# Editing an antibody against cystatin-B

Our target is cystatin-B, a small cysteine protease inhibitor, here from the fish group Clupeocephala. The site we are looking at spans a helix, the loop leading into it and a neighbouring strand.

Here is the target: MFYMWTESEQFGIMSMTGMSSELQDAIPEVQIICRKIRPHAEIQAGKNYYVFIAVKYKTQLVNGTNYFIKVHVGGDEYVHLRVYESLPHAGSKLELCGIQMSKTRFDPVEFF

And here is our starting antibody Fv: VH: QVQLQESGPGLVKPSETLSLTCTVSGYSITDDGSWNWIRQPFGKGLEWMGYILSDGRTKFNPSLKNRVTISRDTSKNQFSLKLSSVTAADTAVYYCARGLYPFGMDYWGQGTTVTVSS VL: DIQMTQSPSSLSASVGDRVTITCRASQDIYDLLNWYQQKPGKAPKLLIYYADLLQSGVPSRFSGSGSGTDYTFTISSLQPEDIATYFCQQTLNSGWTFGGGTKLEIK

Predicted starting complex, target first:
Amino acid sequence: MFYMWTESEQFGIMSMTGMSSELQDAIPEVQIICRKIRPHAEIQAGKNYYVFIAVKYKTQLVNGTNYFIKVHVGGDEYVHLRVYESLPHAGSKLELCGIQMSKTRFDPVEFF
Amino acid sequence: QVQLQESGPGLVKPSETLSLTCTVSGYSITDDGSWNWIRQPFGKGLEWMGYILSDGRTKFNPSLKNRVTISRDTSKNQFSLKLSSVTAADTAVYYCARGLYPFGMDYWGQGTTVTVSS
Amino acid sequence: DIQMTQSPSSLSASVGDRVTITCRASQDIYDLLNWYQQKPGKAPKLLIYYADLLQSGVPSRFSGSGSGTDYTFTISSLQPEDIATYFCQQTLNSGWTFGGGTKLEIK
Repeated sequence: MFYMWTESEQFGIMSMTGMSSELQDAIPEVQIICRKIRPHAEIQAGKNYYVFIAVKYKTQLVNGTNYFIKVHVGGDEYVHLRVYESLPHAGSKLELCGIQMSKTRFDPVEFF
Repeated sequence: QVQLQESGPGLVKPSETLSLTCTVSGYSITDDGSWNWIRQPFGKGLEWMGYILSDGRTKFNPSLKNRVTISRDTSKNQFSLKLSSVTAADTAVYYCARGLYPFGMDYWGQGTTVTVSS
Repeated sequence: DIQMTQSPSSLSASVGDRVTITCRASQDIYDLLNWYQQKPGKAPKLLIYYADLLQSGVPSRFSGSGSGTDYTFTISSLQPEDIATYFCQQTLNSGWTFGGGTKLEIK
């Protein structure tokens, strides 16, 4: 069962449940996820992006973790990714679950 | 346009706490990025000391473990370094810097020299 | 703890020369490597981030390459204003370690 919560106007909801996180600054671990998933994202988008740099992200605990990542792809263009990572005992495997294209710097990172 | 400026005492006695503040203008420290402290002993290399992220999370260099605290005052758009129990080995130029996305530091202060001496 | 071994520690070259500086990490750092230029008495300046991405406003004669543990910084044609000390930095974890630096001089 997943808990639903709403993002606050300033920083989102601080989650004490571990179901969903607030919006966070990208960290090196998230950029490594983007590095690994970039080929799949480019295939699904039908594009070769100039750069692929994580900027912001949210997490959602499932049986594993869903990452919702805002990625800078060049100029004023961003994409939002949903990436699933399985639990460590299942190999921490990554799957690109979705991509939202044609985003701007200011578009909010939403769960999808 | 983004400017960072270090401030604080230039002389600190051994065993005391070094305290520095970085004042940021032209950009909000809560907007995005990492807000870093780096030091450089005279004639030597660079040592990253730690950061505070725009979301408030901190990370510190393990080699300085238990001596470094980084905090912020968002109302003044400032972030600060405290380094406890200083010795002569802590004599250095101290820089504050903004990180580009989660990686490189693209804006630096001009640095402030701190001498640890009796 | 990730150690960064930068070489050479000093280098002398002529204007127009191709200059190459290397950094070796003690483990895979997944391209999380930056290059900085520092002129005497000045703060470092970011040139290259994420191994090969050129920072805005940096001349195209500067470039970075490499992967895994081995990374290279190149100046394709050395200019007089490139006299500086150059540092690499890993940002994977464990203290965001800088290399020891390479002092570059003109012959």

Every structure and binding outcome here is a computed prediction, with nothing measured at the bench. Binder residues carry H: or L: for the heavy or light chain, and target residues have no prefix. Numbering runs sequentially along each chain rather than by an antibody scheme.

At the start, H:S54, H:D55 and H:R57 hydrogen-bond to the loop at D25, while H:Y101 and H:F103 rest against the strand. On the helix, L:Y30 and L:L32 meet I32, and L:D31 forms a salt bridge with R35.

## H:Y51F + H:D55Y + L:Y50K

These edits are predicted to leave the binder holding the target far less tightly than the starting design does. Beforehand, H:Y51 grazes I27, H:D55 hydrogen-bonds to the D25 backbone, and L:Y50 lies against Q31 and I53. The variant cannot be placed reliably, so we have no new contacts to compare. We keep the start as the current lead.

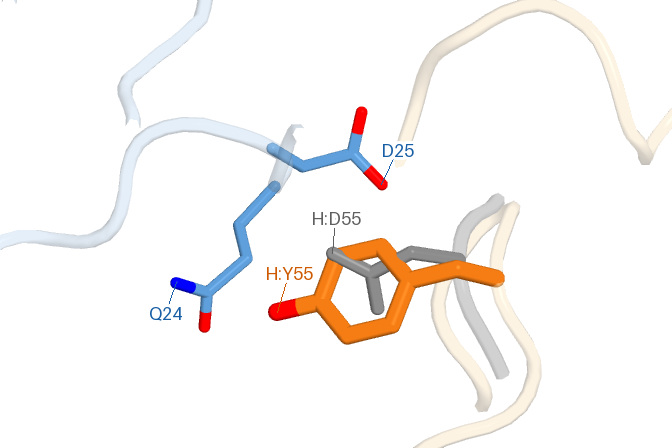
H:D55Y is overlaid on the earlier pose near Q24 and D25, with the old side chain gray, the new one orange and target residues blue. Throughout, dashed lines are the polar contacts of just the one model drawn; the text counts only contacts that most of the models share.

## H:G104S + L:T91V + L:N93P

This trio likely makes a better binder than the current lead. In CDR-L3, L:N93 has no lasting contact, but proline nestles against P28, E29 and I32. L:V91 only brushes P28, as threonine does, and H:104 stays off the target. Elsewhere, H:Y101 gains a hydrogen bond to D25 and L:Y30 reaches K36, while L:L32 leaves P28. A rigid, nonpolar ring plausibly suits this end of the helix, though we cannot credit it alone. All three edits carry forward.

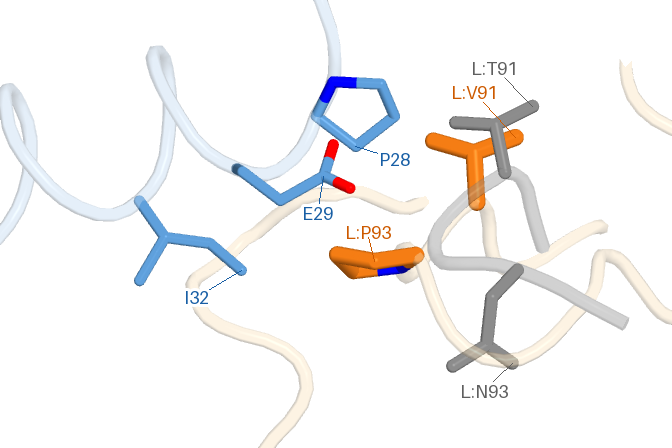
L:N93P and L:T91V appear with P28, E29 and I32.

## H:Y51R + H:L53I + L:Y30E

The binder bearing these edits is expected to stick far worse than the current lead. In CDR-L1, L:Y30 spans I32, R35 and K36, whereas glutamate keeps only I32. The two CDR-H2 edits give up faint contacts with P28 and I27. Hydrogen bonds also vanish, from H:R57 to Y57 and the D25 backbone, and from H:Y101 to D25. Either chain could be responsible.

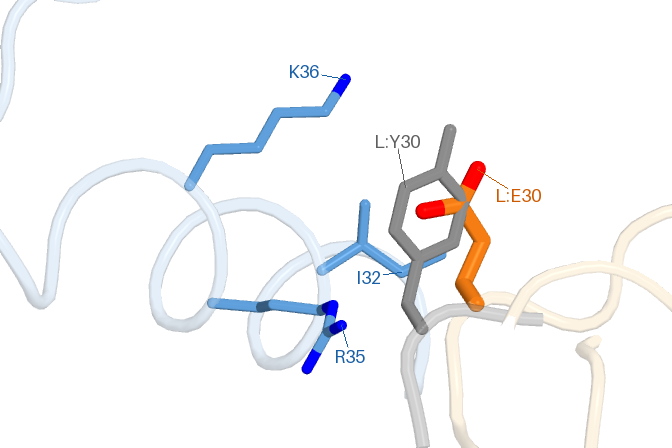
L:Y30E is shown beside I32, R35 and K36.

## H:G33Y

With H:G33Y, predicted binding is down against the current lead. This CDR-H1 glycine skims D25. Tyrosine finds no stable partner, and H:R57 loses its hydrogen bond to Y57, so the added bulk may disturb the neighbouring loop.

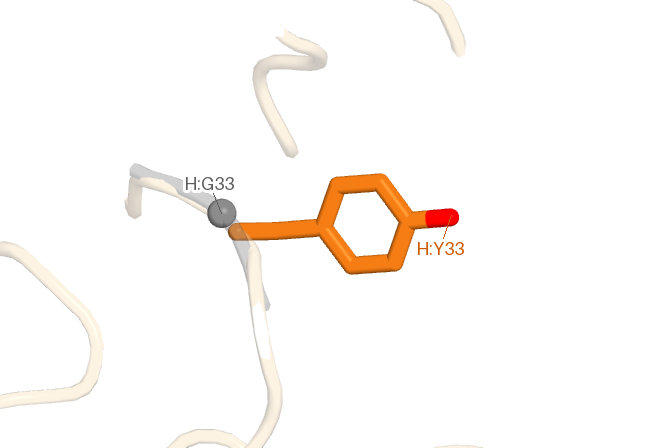
H:G33Y is shown with the old binder overlaid on the new pose.

## H:K59R

Versus the current lead, H:K59R is predicted to bind better. Both residues form a salt bridge from CDR-H2 to E29, and L:W96 now settles against P28. Arginine's longer reach and broader charged group may hold the bridge in a more favourable geometry. We carry it forward.

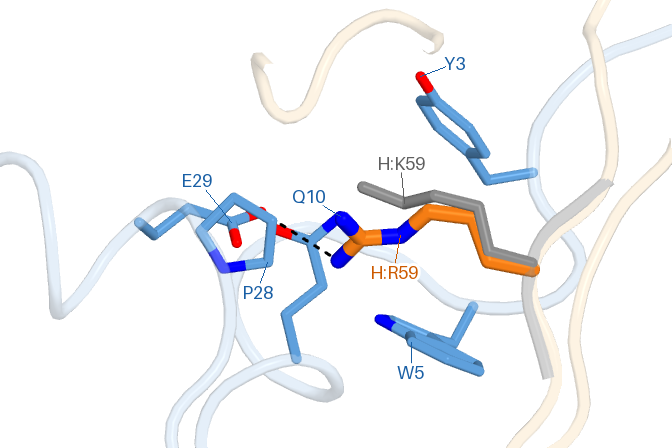
H:K59R appears near Y3, W5, P28 and E29, with the old binder overlaid on the new pose.

## H:F60D

With the current lead as the baseline, H:F60D leaves computed affinity about level. This CDR-H2 phenylalanine has no lasting target contact, and aspartate merely grazes T6, which may be why so drastic a swap matters little. We do not keep it.

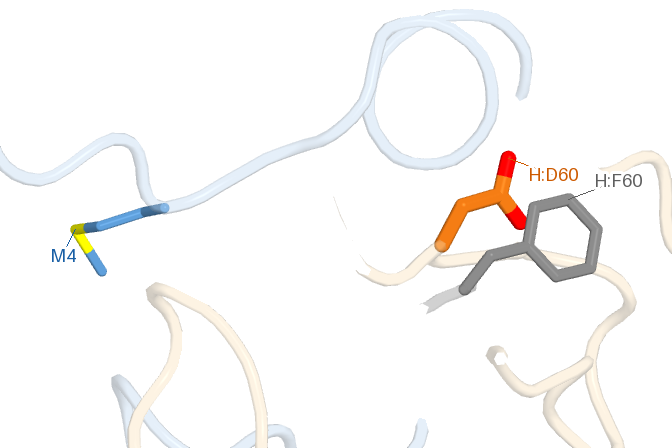
H:F60D is shown with M4.

## H:R59G

H:R59G probably leaves the binder gripping less tightly than the current lead, by prediction. The salt bridge to E29 disappears, and glycine offers nothing in return. Because this edit comes alone, it supports the idea that the charge pair contributes.

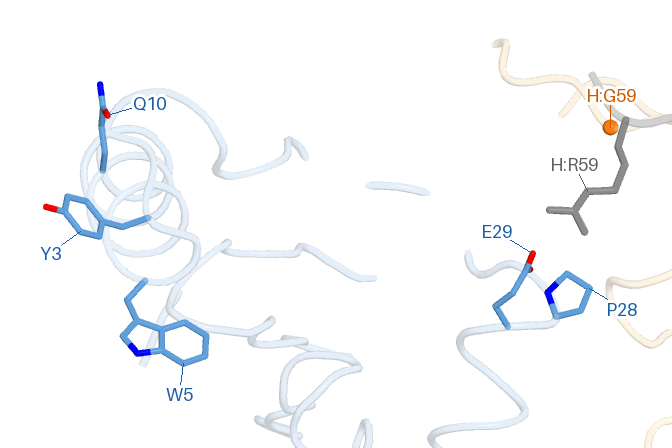
H:R59G appears with Y3, W5, Q10, P28 and E29.

## L:Y30S + L:Y49K + L:D52E

Here we likely have a poorer binder than the current lead. Serine at L:30 retains R35 but gives up I32 and K36. Framework position L:49 loses a glancing contact with I53, and L:52 remains off the target. Packing also lapses between H:Y101 and D25, and between H:P102 and Q31. Reduced coverage of the helix is one plausible cause.

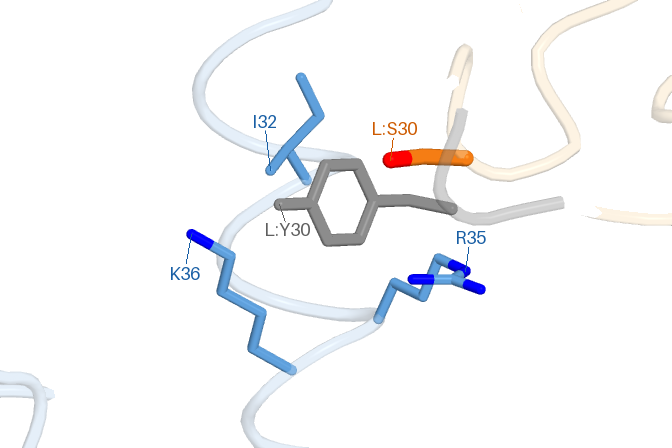
L:Y30S is drawn with I32, R35 and K36.

## H:R59K + L:Y30A + L:P93S

The binder bearing this set is predicted to stick far worse than the current lead. Lysine now only brushes E29, alanine keeps just R35 of tyrosine's partners, and serine loses proline's hold on P28, E29 and I32. H:Y101 also comes away from D25 and A26. Notice that all three edits loosen contact with the same helix, so their costs may add up.

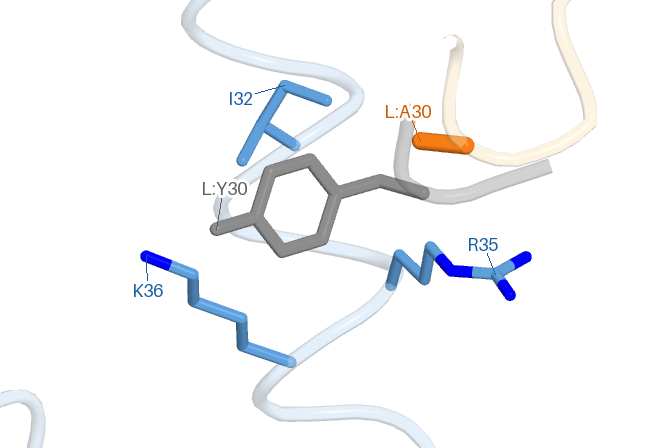
L:Y30A is shown with I32, R35 and K36.

## L:G95K

With L:G95K, modelled binding is down against the current lead. Neither residue at this CDR-L3 position steadily touches the target, yet H:Y101 loses D25 and H:P102 loses Q31. The effect looks indirect, perhaps because glycine permits a loop shape that lysine disfavours.

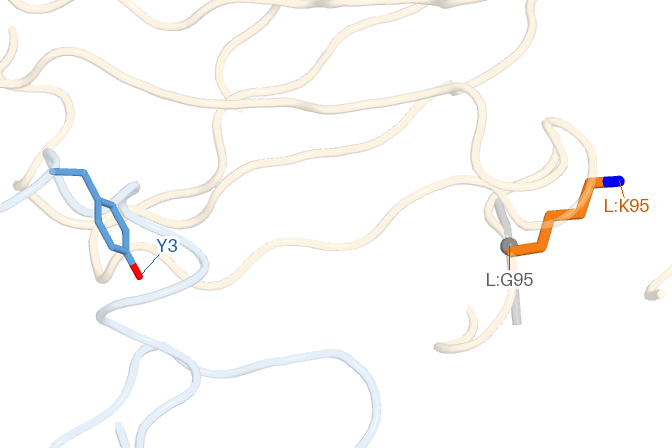
L:G95K appears with Y3.

## H:S54R + H:R59V + L:Y30M

Versus the current lead, this variant is computed to bind far worse. At H:54, arginine trades serine's hydrogen bond to D25 for a salt bridge and bonds to the target's L23 backbone, but it also brings positive charge near K56. Valine forfeits the E29 bridge, and methionine keeps I32 and R35 without K36. The pose shifts, with H:D32 and H:G33 engaging D25 as H:Y101 leaves it and meets I53. The new contacts apparently cannot repay the losses.

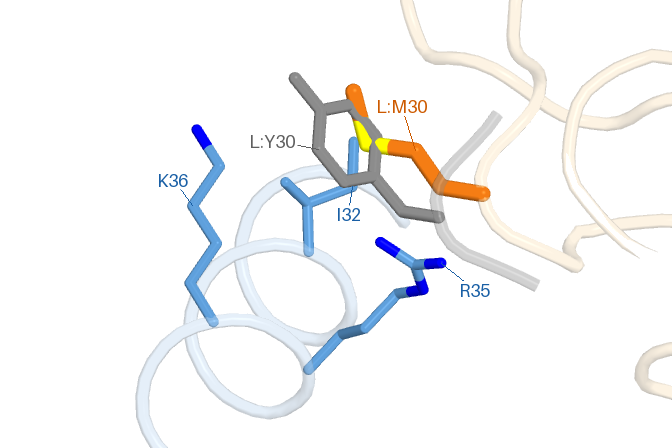
L:Y30M is drawn beside I32, R35 and K36.

## L:Y30E + L:L32I + L:P93G

Taking the current lead as the baseline, these edits sharply lower predicted affinity. Glutamate keeps I32 and R35, adding a salt bridge and a backbone hydrogen bond to the latter, but misses K36. Isoleucine holds Q31 and drops I32, while glycine abandons all of proline's contacts. H:Y101 exchanges D25 and A26 for I53 and the target's H72. An extra charge pair seems a poor substitute for broad packing.

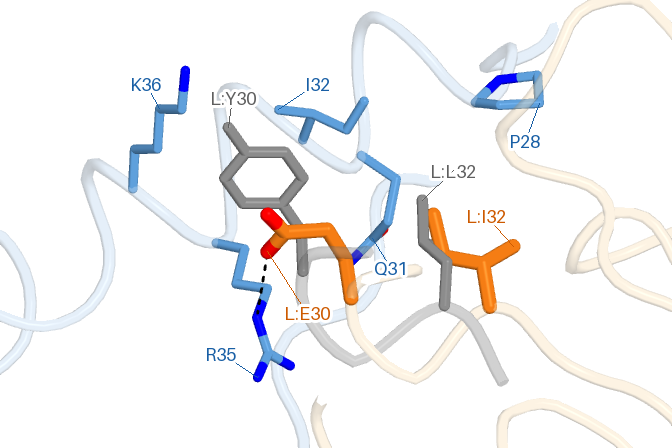
L:Y30E and L:L32I appear with P28, Q31, I32, R35 and K36.

## L:L92G

L:L92G is expected to leave the binder holding on more tightly than the current lead. Leucine leans on I32, whereas glycine only skims P28, and H:S54 loses a hydrogen bond to D25. The contacts do not explain the gain, though glycine might relieve strain in CDR-L3. We carry it forward.

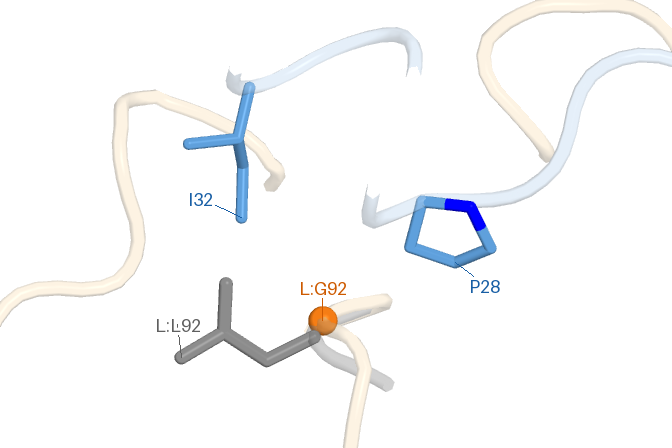
L:L92G is shown with P28 and I32.

## L:L53F

L:L53F gives a binder likely on par with the current lead. This CDR-L2 side chain switches from V51 to the target's Y50, while H:P102 and L:Y50 stop packing against Q31. The larger ring seems to rearrange contacts without net benefit, so leucine stays.

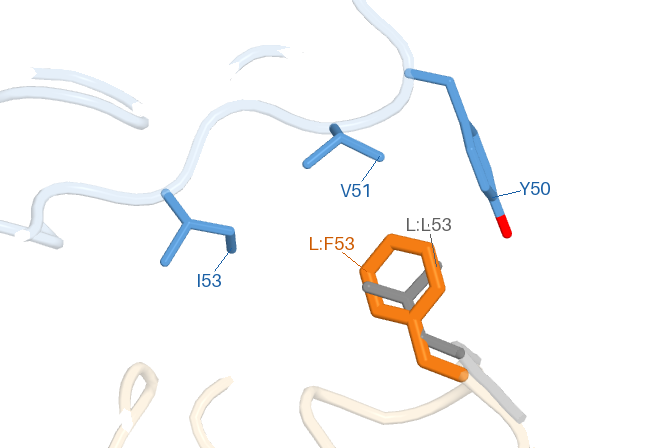
L:L53F appears with the target's Y50, V51 and I53.

## L:G92E

The binder bearing L:G92E is predicted to stick worse than the current lead. A faint contact with P28 becomes a faint one with I32, and L:Y50 picks up I53, which hardly explains a loss. But both leucine and glutamate trail glycine here, suggesting that small size or backbone freedom matters.

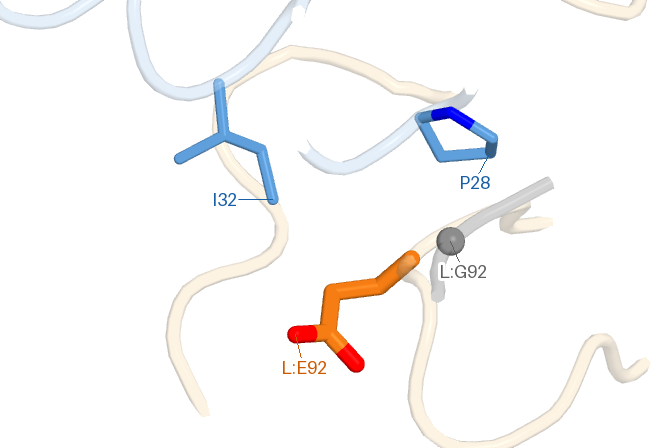
L:G92E is drawn with P28 and I32.

## H:Y101W

With H:Y101W, predicted binding is far down against the current lead. This CDR-H3 tyrosine lies against D25, A26 and V55, hydrogen-bonding to D25 and the V55 backbone. Tryptophan spreads over A26, I27, Q31, I53, A54 and V55, and bonds to the A54 backbone instead. H:S54 regains its bond to D25, but H:P102 loses Q31 and L:W96 loses P28. Tyrosine's fit and hydroxyl group appear to be worth more than extra surface.

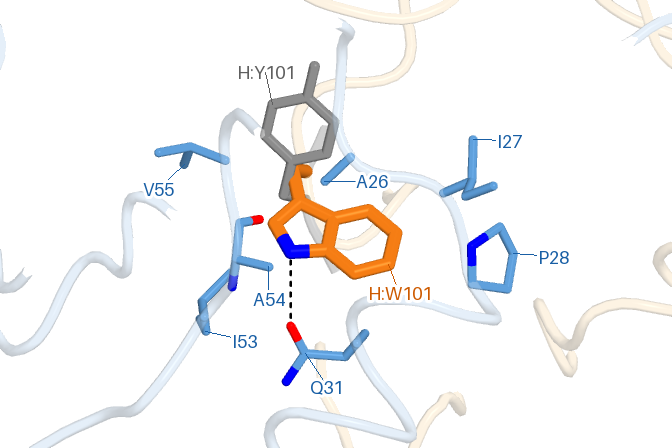
H:Y101W appears among A26, I27, P28, Q31, I53, A54 and V55.

## H:K59R + H:G104S + L:T91V + L:L92G + L:N93P

These retained edits make our best design, which is predicted to bind far better than the start through a confidently modelled interface.

Here is its sequence: VH: QVQLQESGPGLVKPSETLSLTCTVSGYSITDDGSWNWIRQPFGKGLEWMGYILSDGRTRFNPSLKNRVTISRDTSKNQFSLKLSSVTAADTAVYYCARGLYPFSMDYWGQGTTVTVSS VL: DIQMTQSPSSLSASVGDRVTITCRASQDIYDLLNWYQQKPGKAPKLLIYYADLLQSGVPSRFSGSGSGTDYTFTISSLQPEDIATYFCQQVGPSGWTFGGGTKLEIK

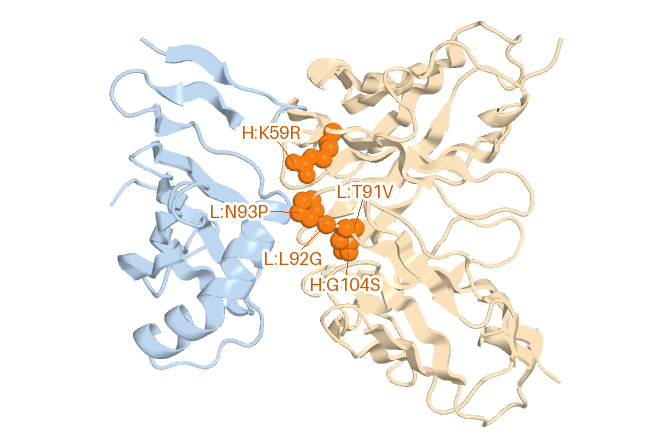
The whole complex shows the target in pale blue and the binder in pale orange, with side chains changed from the start as orange spheres.

So what does this target want? Along the helix, the predictions favour arginine at H:59 facing E29, and a CDR-L3 with glycine at L:92 and proline at L:93, beside P28 and I32. They also favour tyrosine at L:30 across I32, R35 and K36, although the evidence for both L:30 and L:93 comes from combined edits. Between loop and strand, they favour tyrosine at H:101, linking D25 to V55.

Around these, the best model keeps contacts that no edit tests directly: acidic H:D32 with K56 and R105, acidic L:D31 with R35, hydrogen bonds from H:R57 to Q24, D25 and Y57, and aromatic H:F103 against A26, I27, P28 and Q31.

The predictions argue against bulk at H:33, lysine at L:95, leucine or glutamate at L:92, tryptophan at H:101, and giving up the E29 bridge or the helix packing in exchange for new charge pairs.